# A nanobody against PTS sugar transporter subunit IIA

This site on PTS sugar transporter subunit IIA mixes aromatic and aliphatic side chains with charged helical residues and exposed backbone. A binder has to cover the nonpolar surface while compensating any polar groups it takes out of water.

Target sequence: MTTKQHQVKKDKFQERLLTFFDSDNFVRSTNLNDINQIFDTVSYNFERQGVVQSDFKKRLYQREKMSSTAFGRIAIPYSLDISAQKSKGFIIINPHGIKWSDNNEVYLVIALAIDPNNKQLFREVFDELSDVVTDINNVTELIKCKNYSEFIVKLVELL

Starting nanobody: EVQLVESGGGLVQTGDSLRLSCAASGSIVRPKMMAWFRQAPGKQRELVARVIGKDFIDYADFAKVRFTISRDTAKQTVYLQMSSLRPEDTAVYYCAVLQFLDFYWGQGTQVTVSS

Computed backbone of the complex, before any changes:
């Protein structure tokens, strides 16, 4: 793969990421310290934006009860009933730690809303995202990002 | 379409070991999680052990010391080695695969531990 071909691939992936993530759905805060506060924040914003229907918090908990969505220093919560109006991600970073449902402590949360009518686009983003975030060194790098722009740039760089 | 077939269950005595196997077939493409769950009579299904991504392994508290999950990616098979079995481990053990965000379940294999 030539340097120009590699850059074209990264540009296309970044375009897809910017469809899925946006700066309104990024929070870096030391005041969001547990899963309940995380789910409140995600649900409030996604419901206001028309991304999900009401009761999204309950559906997130329903999935969480099956098995923790935390692994290592990251959690990726979602609901089983894939019924969002839009596919969107919500990013939360607390460098001081977030107490999760299984006594794990995470520092990065990427919450997912999945639109059943656009699964293929979401799948392409998620496959690349999951490859990055299942490496603890990459998650440690992402936790250091101070804002949305830095996060997206770092995420593309780690591909 | 994913099919999961568990095997290795049976009747054993307290203190015995068992090895469960789960063979996955069909259209499995890079599953995000492979796991064992169990369900005792009158109780909810609960996680026993899971493998996430390449090498992240996680256990329920009751399983951390006595059970070991492993995977053979070439055979698309996941194993659960159970040691020092107790009557409270009696349950139907289910294999699960998370492909993308969809759960696929086996039909289960009965493990019965007598005192």
């Amino acid at each position: 793969m030539t340097t120009k071909q590699h850059q074209v691939k990264k540009d296309k992936f970044q375009e897809r990421l910017l469809t899925f993530f946006d700066s309104d759905n990024f929070v870096r805060s030391t005041n969001l310290n547990d899963i309940n506060q995380i789910f409140d924040t995600v649900s409030y914003n996604f419901e206001r934006q028309g991304v999900v229907q009401s009761d999204f918090k309950k559906r997130l908990y329903q999935r969480e009860k099956m098995s923790s969505t935390a692994f290592g220093r990251i959690a990726i919560p979602y609901s089983l009933d894939i019924s969002a109006q839009k596919s969107k991600g919500f990013i939360i970073i607390n460098p001081h730690g977030i107490k999760w449902s299984d006594n794990n402590e995470v520092y990065l949360v990427i919450a997912l809303a999945i639109d059943p009518n656009n699964k293929q686009l979401f799948r392409e983003v998620f496959d690349e995202l999951s490859d990055v975030v299942t490496d603890i060194n990459n998650v440690t790098e992402l936790i250091k990002c101070k804002n949305y722009s830095e996060f997206i740039v770092k995420l593309v760089e780690l591909l | 379409e994913v099919q999961l077939v568990e095997s290795g269950g049976g009747l054993v005595q307290t203190g015995d070991s068992l090895r469960l196997s789960c063979a996955a077939s069909g259209s499995i493409v890079r599953p995000k999680m492979m796991a064992w769950f169990r369900q005792a009579p009158g109780k909810q299904r609960e996680l026993v052990a899971r493998v996430i991504g390449k090498d992240f392994i996680d256990y329920a508290d009751f399983a951390k010391v006595r059970f070991t999950i492993s995977r053979d990616t070439a055979k698309q098979t996941v194993y659960l080695q159970m040691s020092s079995l107790r009557p409270e481990d009696t349950a139907v053990y289910y294999c699960a695969v998370l492909q993308f965000l969809d759960f696929y379940w086996g039909q289960g294999t009965q493990v019965t531990v007598s005192s």

The structures are modelled, so every effect on binding described here is a prediction rather than a measurement. Numbering is sequential along each chain and follows no antibody scheme.

Initially, the nanobody's CDR1 pairs Arg30 and Lys32 with target Asp131 and Asp127, respectively. In CDR2, Arg50 hydrogen-bonds to the backbone of target Ser68 and Ala70, while Ile52 and Phe56 lie against target Phe71. CDR3 contributes Phe100, Leu101 and Phe103. Each trial modifies the parent, meaning the best design so far, and is compared with it.

## CDR2 and the flank of CDR3

Trial 1 combines R50Y and F103Y, and the predicted effect on binding is strongly unfavorable. In the parent, Arg50 holds the target backbone and Phe103 rests on target Arg63, Met66 and Leu80. The variant cannot be placed reliably on the target. Tyrosine may fail to reproduce arginine's hydrogen bonds, or the added hydroxyl at 103 may fit poorly; the trial cannot separate the two.

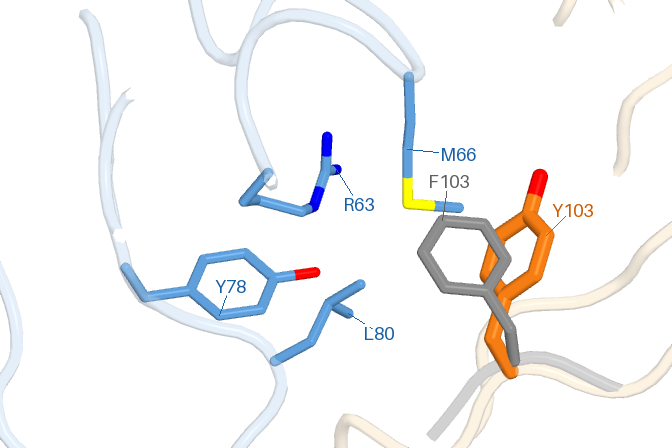
F103Y, laid onto the parent's pose, with the old side chain gray, the new one orange and target Arg63, Met66, Tyr78 and Leu80 blue. These views use one predicted model apiece and draw its polar contacts as dashes; some don't hold up in repeat predictions, and the text doesn't count them.

Trial 2 makes F56Y, and predicted binding resembles the parent's. The ring still covers target Phe71 and Gly72, and the tyrosine adds a hydrogen bond to the Gly72 backbone. That bond may only repay the cost of displacing water. The parent keeps Phe56.

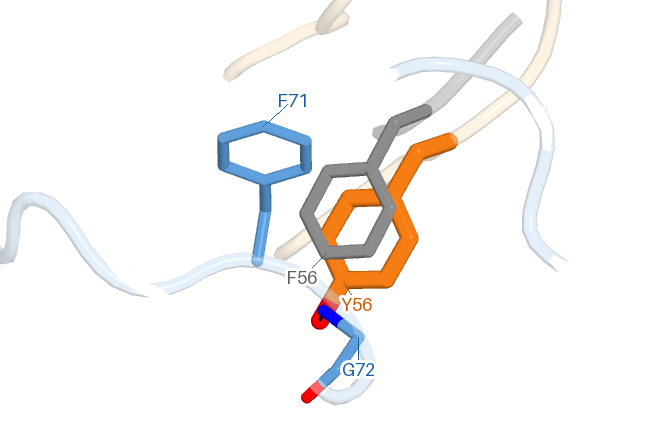
F56Y beside target Phe71 and Gly72.

With R50A and F103I in trial 3, modelled binding deteriorates sharply. No dependable binding mode emerges. Alanine cannot make Arg50's side-chain hydrogen bonds, and isoleucine lacks the flat face that Phe103 offers the target. Both variants lacking Arg50 fare badly, but both also lose Phe103, so neither position can be singled out.

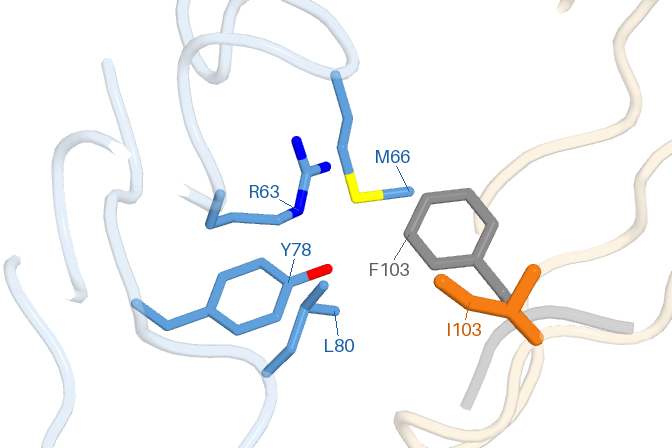
F103I, laid onto the parent's pose, near target Arg63, Met66, Tyr78 and Leu80.

## CDR3 against the target helices

Trial 4 introduces F100Y, and binding is predicted to be greatly improved. Phe100 leans on target Arg123; Tyr100 keeps that contact, extends to target Phe126 and Asp127, and hydrogen-bonds to Asp127. The backbone of neighboring Leu101 also gains a hydrogen bond to target Tyr78. Meanwhile, CDR1 loses both salt bridges and Lys32's hydrogen bond to target Ser130. A better-seated CDR3 apparently outweighs those losses, and F100Y is carried forward.

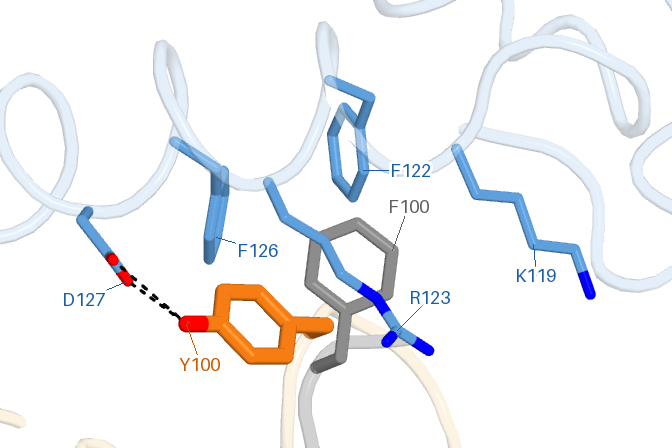
F100Y among target Lys119, Phe122, Arg123, Phe126 and Asp127.

For L98F in trial 5, the prediction is much worse binding. Leu98, in CDR3, only grazes target Tyr78, and the variant has no convincing placement. So slight a contact does not explain the result, although a bulkier ring could disturb the loop's shape.

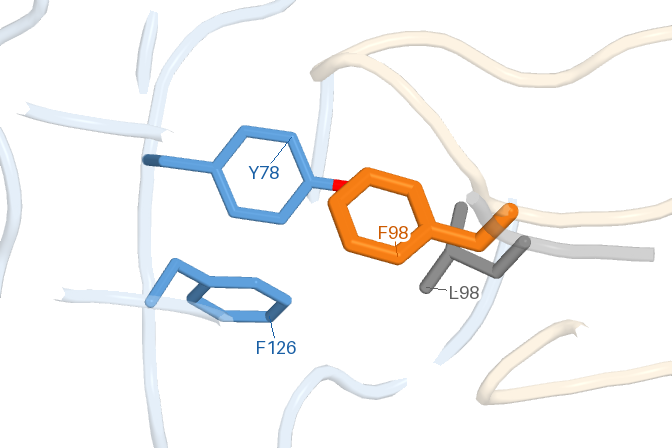
L98F near target Tyr78 and Phe126.

Trial 6 makes F103W, whose computed affinity comes out behind the parent's. Phe103 contacts target Arg63 and Met66 in this parent, whereas tryptophan retains only Met66. Binder Arg30 regains its salt bridge to target Asp131, but that is not enough. The larger indole seems to fit this surface less well.

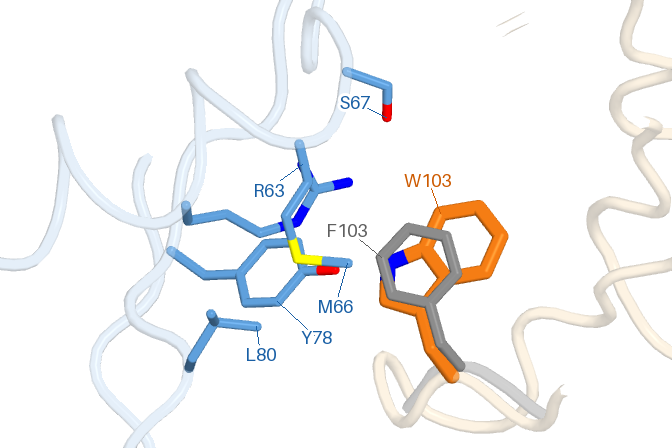
F103W with target Arg63, Met66, Ser67, Tyr78 and Leu80.

In trial 7, F103K has a strongly unfavorable predicted effect. The ring against target Arg63 and Met66 is gone, and the complex no longer models with confidence. Lysine probably both sacrifices packing and brings positive charge near Arg63.

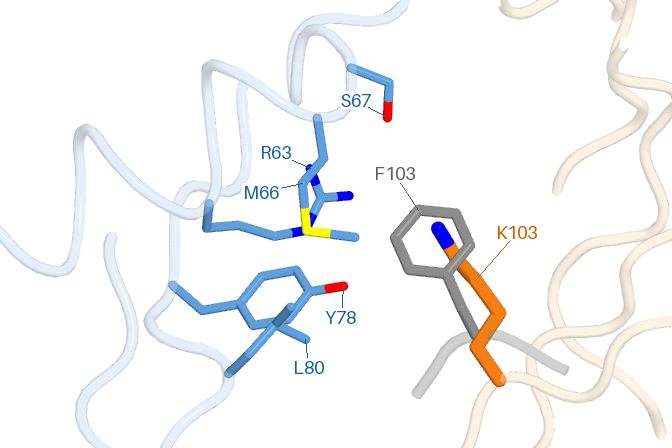
F103K with target Arg63, Met66, Ser67, Tyr78 and Leu80.

Trial 8 tests L101Y, and its expected binding trails the parent's. Leu101 nestles among target Tyr78, Phe122 and Phe126. Tyrosine reaches additionally to target Ile82, Ile114 and Lys119 and hydrogen-bonds to Arg123, but gives up Phe126 and the backbone hydrogen bond to Tyr78. Binder Lys32 picks up contact with Phe126. Leucine's particular fit appears to be worth more than tyrosine's wider reach.

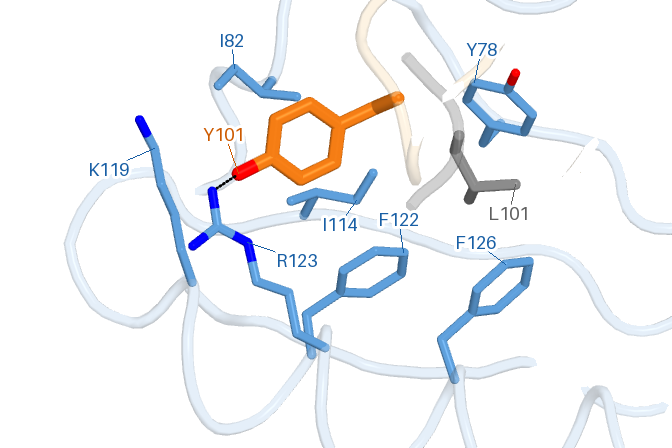
L101Y among target Tyr78, Ile82, Ile114, Lys119, Phe122, Arg123 and Phe126.

Trial 9 pairs Y100R with D102I, and modelled binding falls far below the parent's. The variant's position on the target is uncertain. Arginine removes the Tyr100 ring and could repel target Arg123, while isoleucine removes the charge of binder Asp102, which only brushes target Ile82. Losing the tyrosine is a plausible cause, but either substitution could contribute.

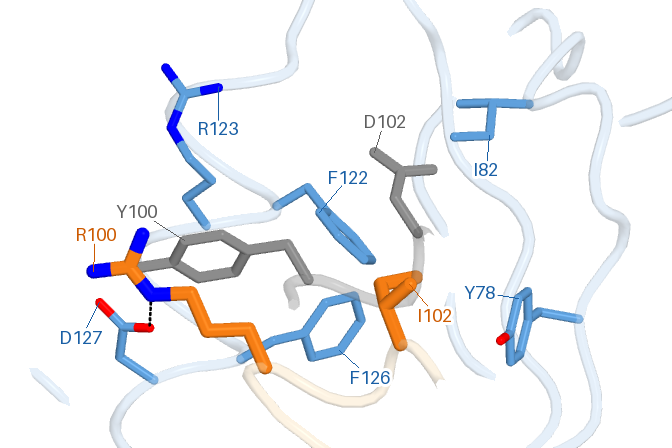
Y100R and D102I with target Tyr78, Ile82, Phe122, Arg123, Phe126 and Asp127.

## The Phe71 loop and the Tyr78 patch of the target

Under F56M in trial 10, predicted binding is severely impaired. Methionine still touches target Phe71 but leaves Gly72. In CDR3, Tyr100 loses target Phe126 and Leu101 loses its backbone bond to target Tyr78. CDR1 recovers polar contacts with target Ser130 and Asp131, and binder Asp58 no longer lies near the like-charged target Asp102, yet these changes do not compensate. A ring at 56 may help seat the entire nanobody.

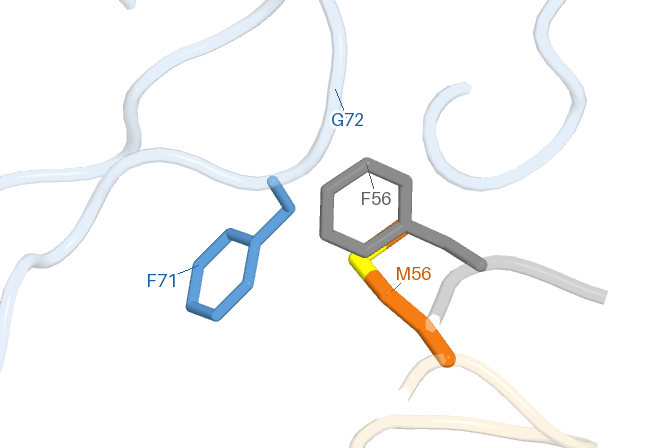
F56M beside target Phe71 and Gly72.

Trial 11, L101I, is predicted to bind worse. Isoleucine keeps target Tyr78 and Phe122 and adds Ile82 and Ile114, and binder Arg30 again pairs with target Asp131. Like tyrosine at this position, however, it loses target Phe126 and the backbone hydrogen bond to Tyr78. That shared loss suggests that shape matters here as well as hydrophobicity.

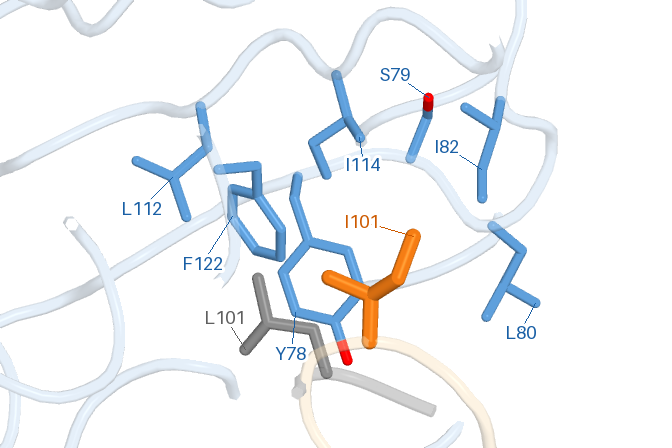
L101I among target Tyr78, Leu80, Ile82, Leu112, Ile114 and Phe122.

Trial 12 combines F56Y and D102E, and computed affinity comes out ahead of the parent's. Tyr56 again hydrogen-bonds to the backbone of target Gly72. Glu102, one methylene longer than aspartate, now lies properly against target Ile82 and forms a salt bridge with target Lys119. Binder Arg30 also recovers its bridge to target Asp131. The earlier neutrality of F56Y points toward the glutamate, but that was in a different parent, and D102E is not tested alone. Both substitutions are carried forward.

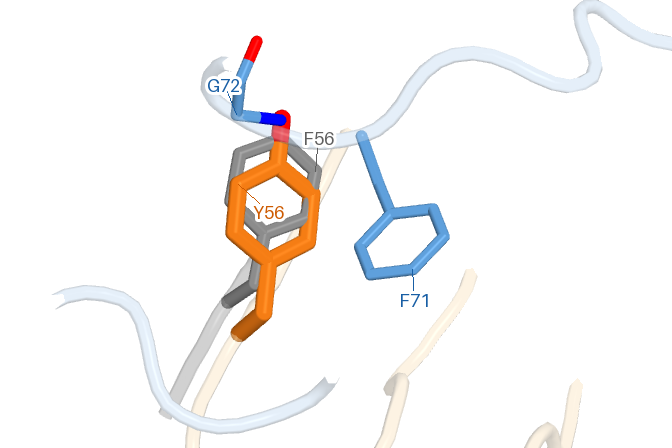
F56Y against target Phe71 and Gly72.

Trial 13 brings D58E and L101G, with a strongly unfavorable effect on predicted binding. Binder Asp58 has no persistent contact, and Glu58 merely skims target Ala70 and Asn104. Glycine gives up most of Leu101's aromatic contacts and its backbone bond, while adjacent Tyr100 loses target Phe122 and Phe126. CDR1 trades one salt bridge for another. An unfilled hydrophobic patch and a looser CDR3 are likely explanations, though D58E cannot be excluded.

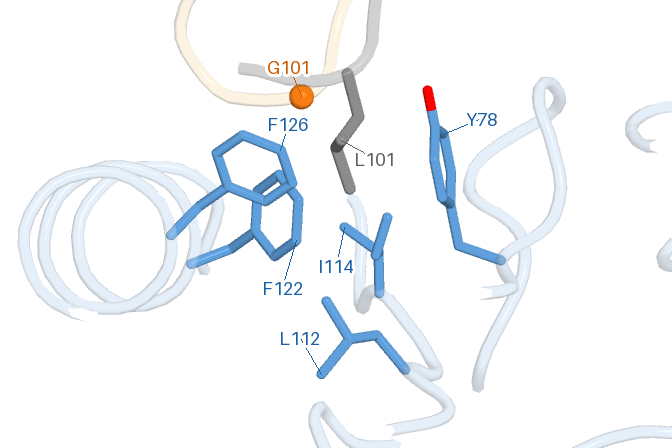
L101G with target Tyr78, Leu112, Ile114, Phe122 and Phe126.

With Y56K and Y100V in trial 14, expected binding lags far behind the parent's. The variant yields no trustworthy complex. Each substitution removes a ring and a hydrogen-bonding hydroxyl, one at target Phe71 and Gly72, the other along the target helix from Phe122 to Asp127. Their separate costs are unknown.

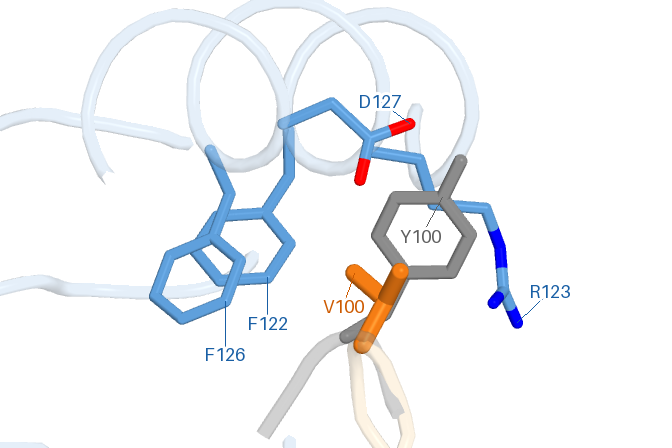
Y100V beside target Phe122, Arg123, Phe126 and Asp127.

## CDR1 and the acidic helix face

Trial 15 makes K32F, and modelled binding improves over the parent. Lys32 here touches target Ser130 and pairs with Asp131. Phenylalanine surrenders that salt bridge, keeps Ser130 and reaches target Phe71 and Phe126, while binder Arg30 gains a hydrogen bond to the backbone of target Asp127. The ring plausibly joins the nonpolar patches covered by CDR2 and CDR3. K32F is carried forward.

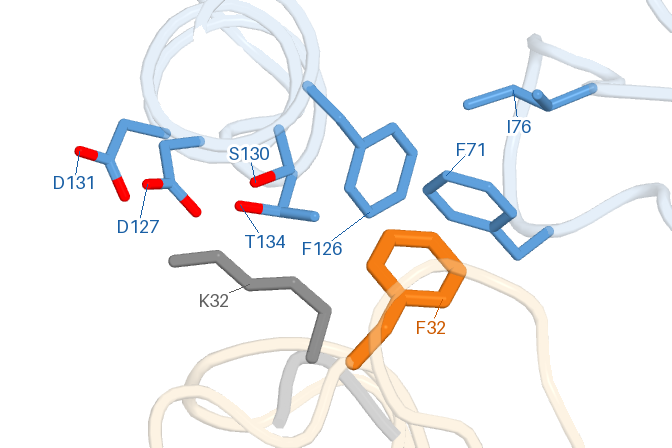
K32F among target Phe71, Ile76, Phe126, Asp127, Ser130, Asp131 and Thr134.

Under R30K in trial 16, predicted binding is preserved. Lysine keeps the salt bridge to target Asp131 and the hydrogen bond to the Asp127 backbone, but loses arginine's packing and salt bridge with Asp127. Those extra contacts seem to add little. The parent keeps Arg30.

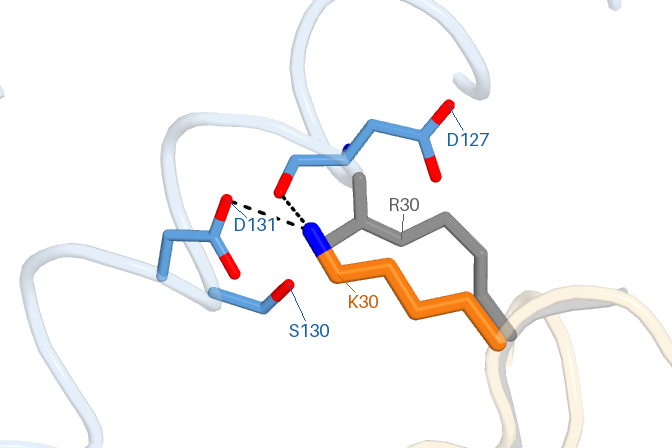
R30K near target Asp127, Ser130 and Asp131.

## The whole interface

The best design comes from trial 15. It carries K32F, F56Y, F100Y and D102E, has a confidently modelled interface, and is predicted to bind far better than the starting nanobody.

Final sequence: EVQLVESGGGLVQTGDSLRLSCAASGSIVRPFMMAWFRQAPGKQRELVARVIGKDYIDYADFAKVRFTISRDTAKQTVYLQMSSLRPEDTAVYYCAVLQYLEFYWGQGTQVTVSS

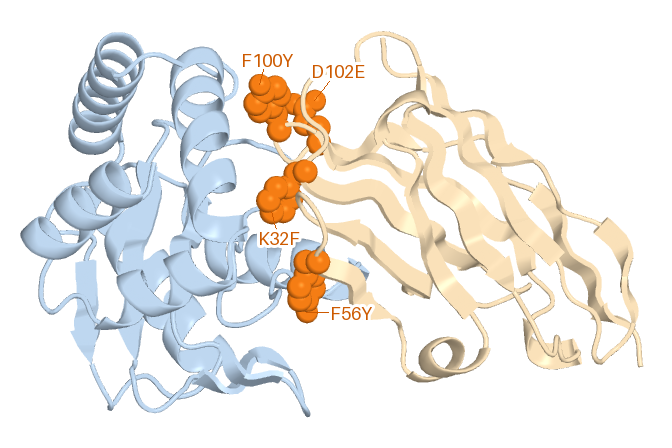
The final complex, with the target pale blue, the binder pale orange and side chains that differ from the start as orange spheres.

The predictions favor a closely fitted CDR3. At binder position 100 they favor tyrosine, which lies along the target helix and hydrogen-bonds to Asp127. Leucine suits 101, among target Tyr78, Phe122 and Phe126, and phenylalanine suits 103, against target Arg63 and Met66. Glutamate at 102, reaching target Lys119, is favored at least in combination with Tyr56.

Around that core, they favor aromatic rings at binder positions 32 and 56, both meeting target Phe71, and accept arginine or lysine at 30. Arg50 is prudent to keep for its bonds to the target backbone, although it is never changed alone. They argue against enlarging Leu98 to phenylalanine, reshaping Leu101, removing the ring at 56, or adding bulk or positive charge at 103. Recovering a CDR1 salt bridge is not predicted to make up for a poorer fit in CDR3.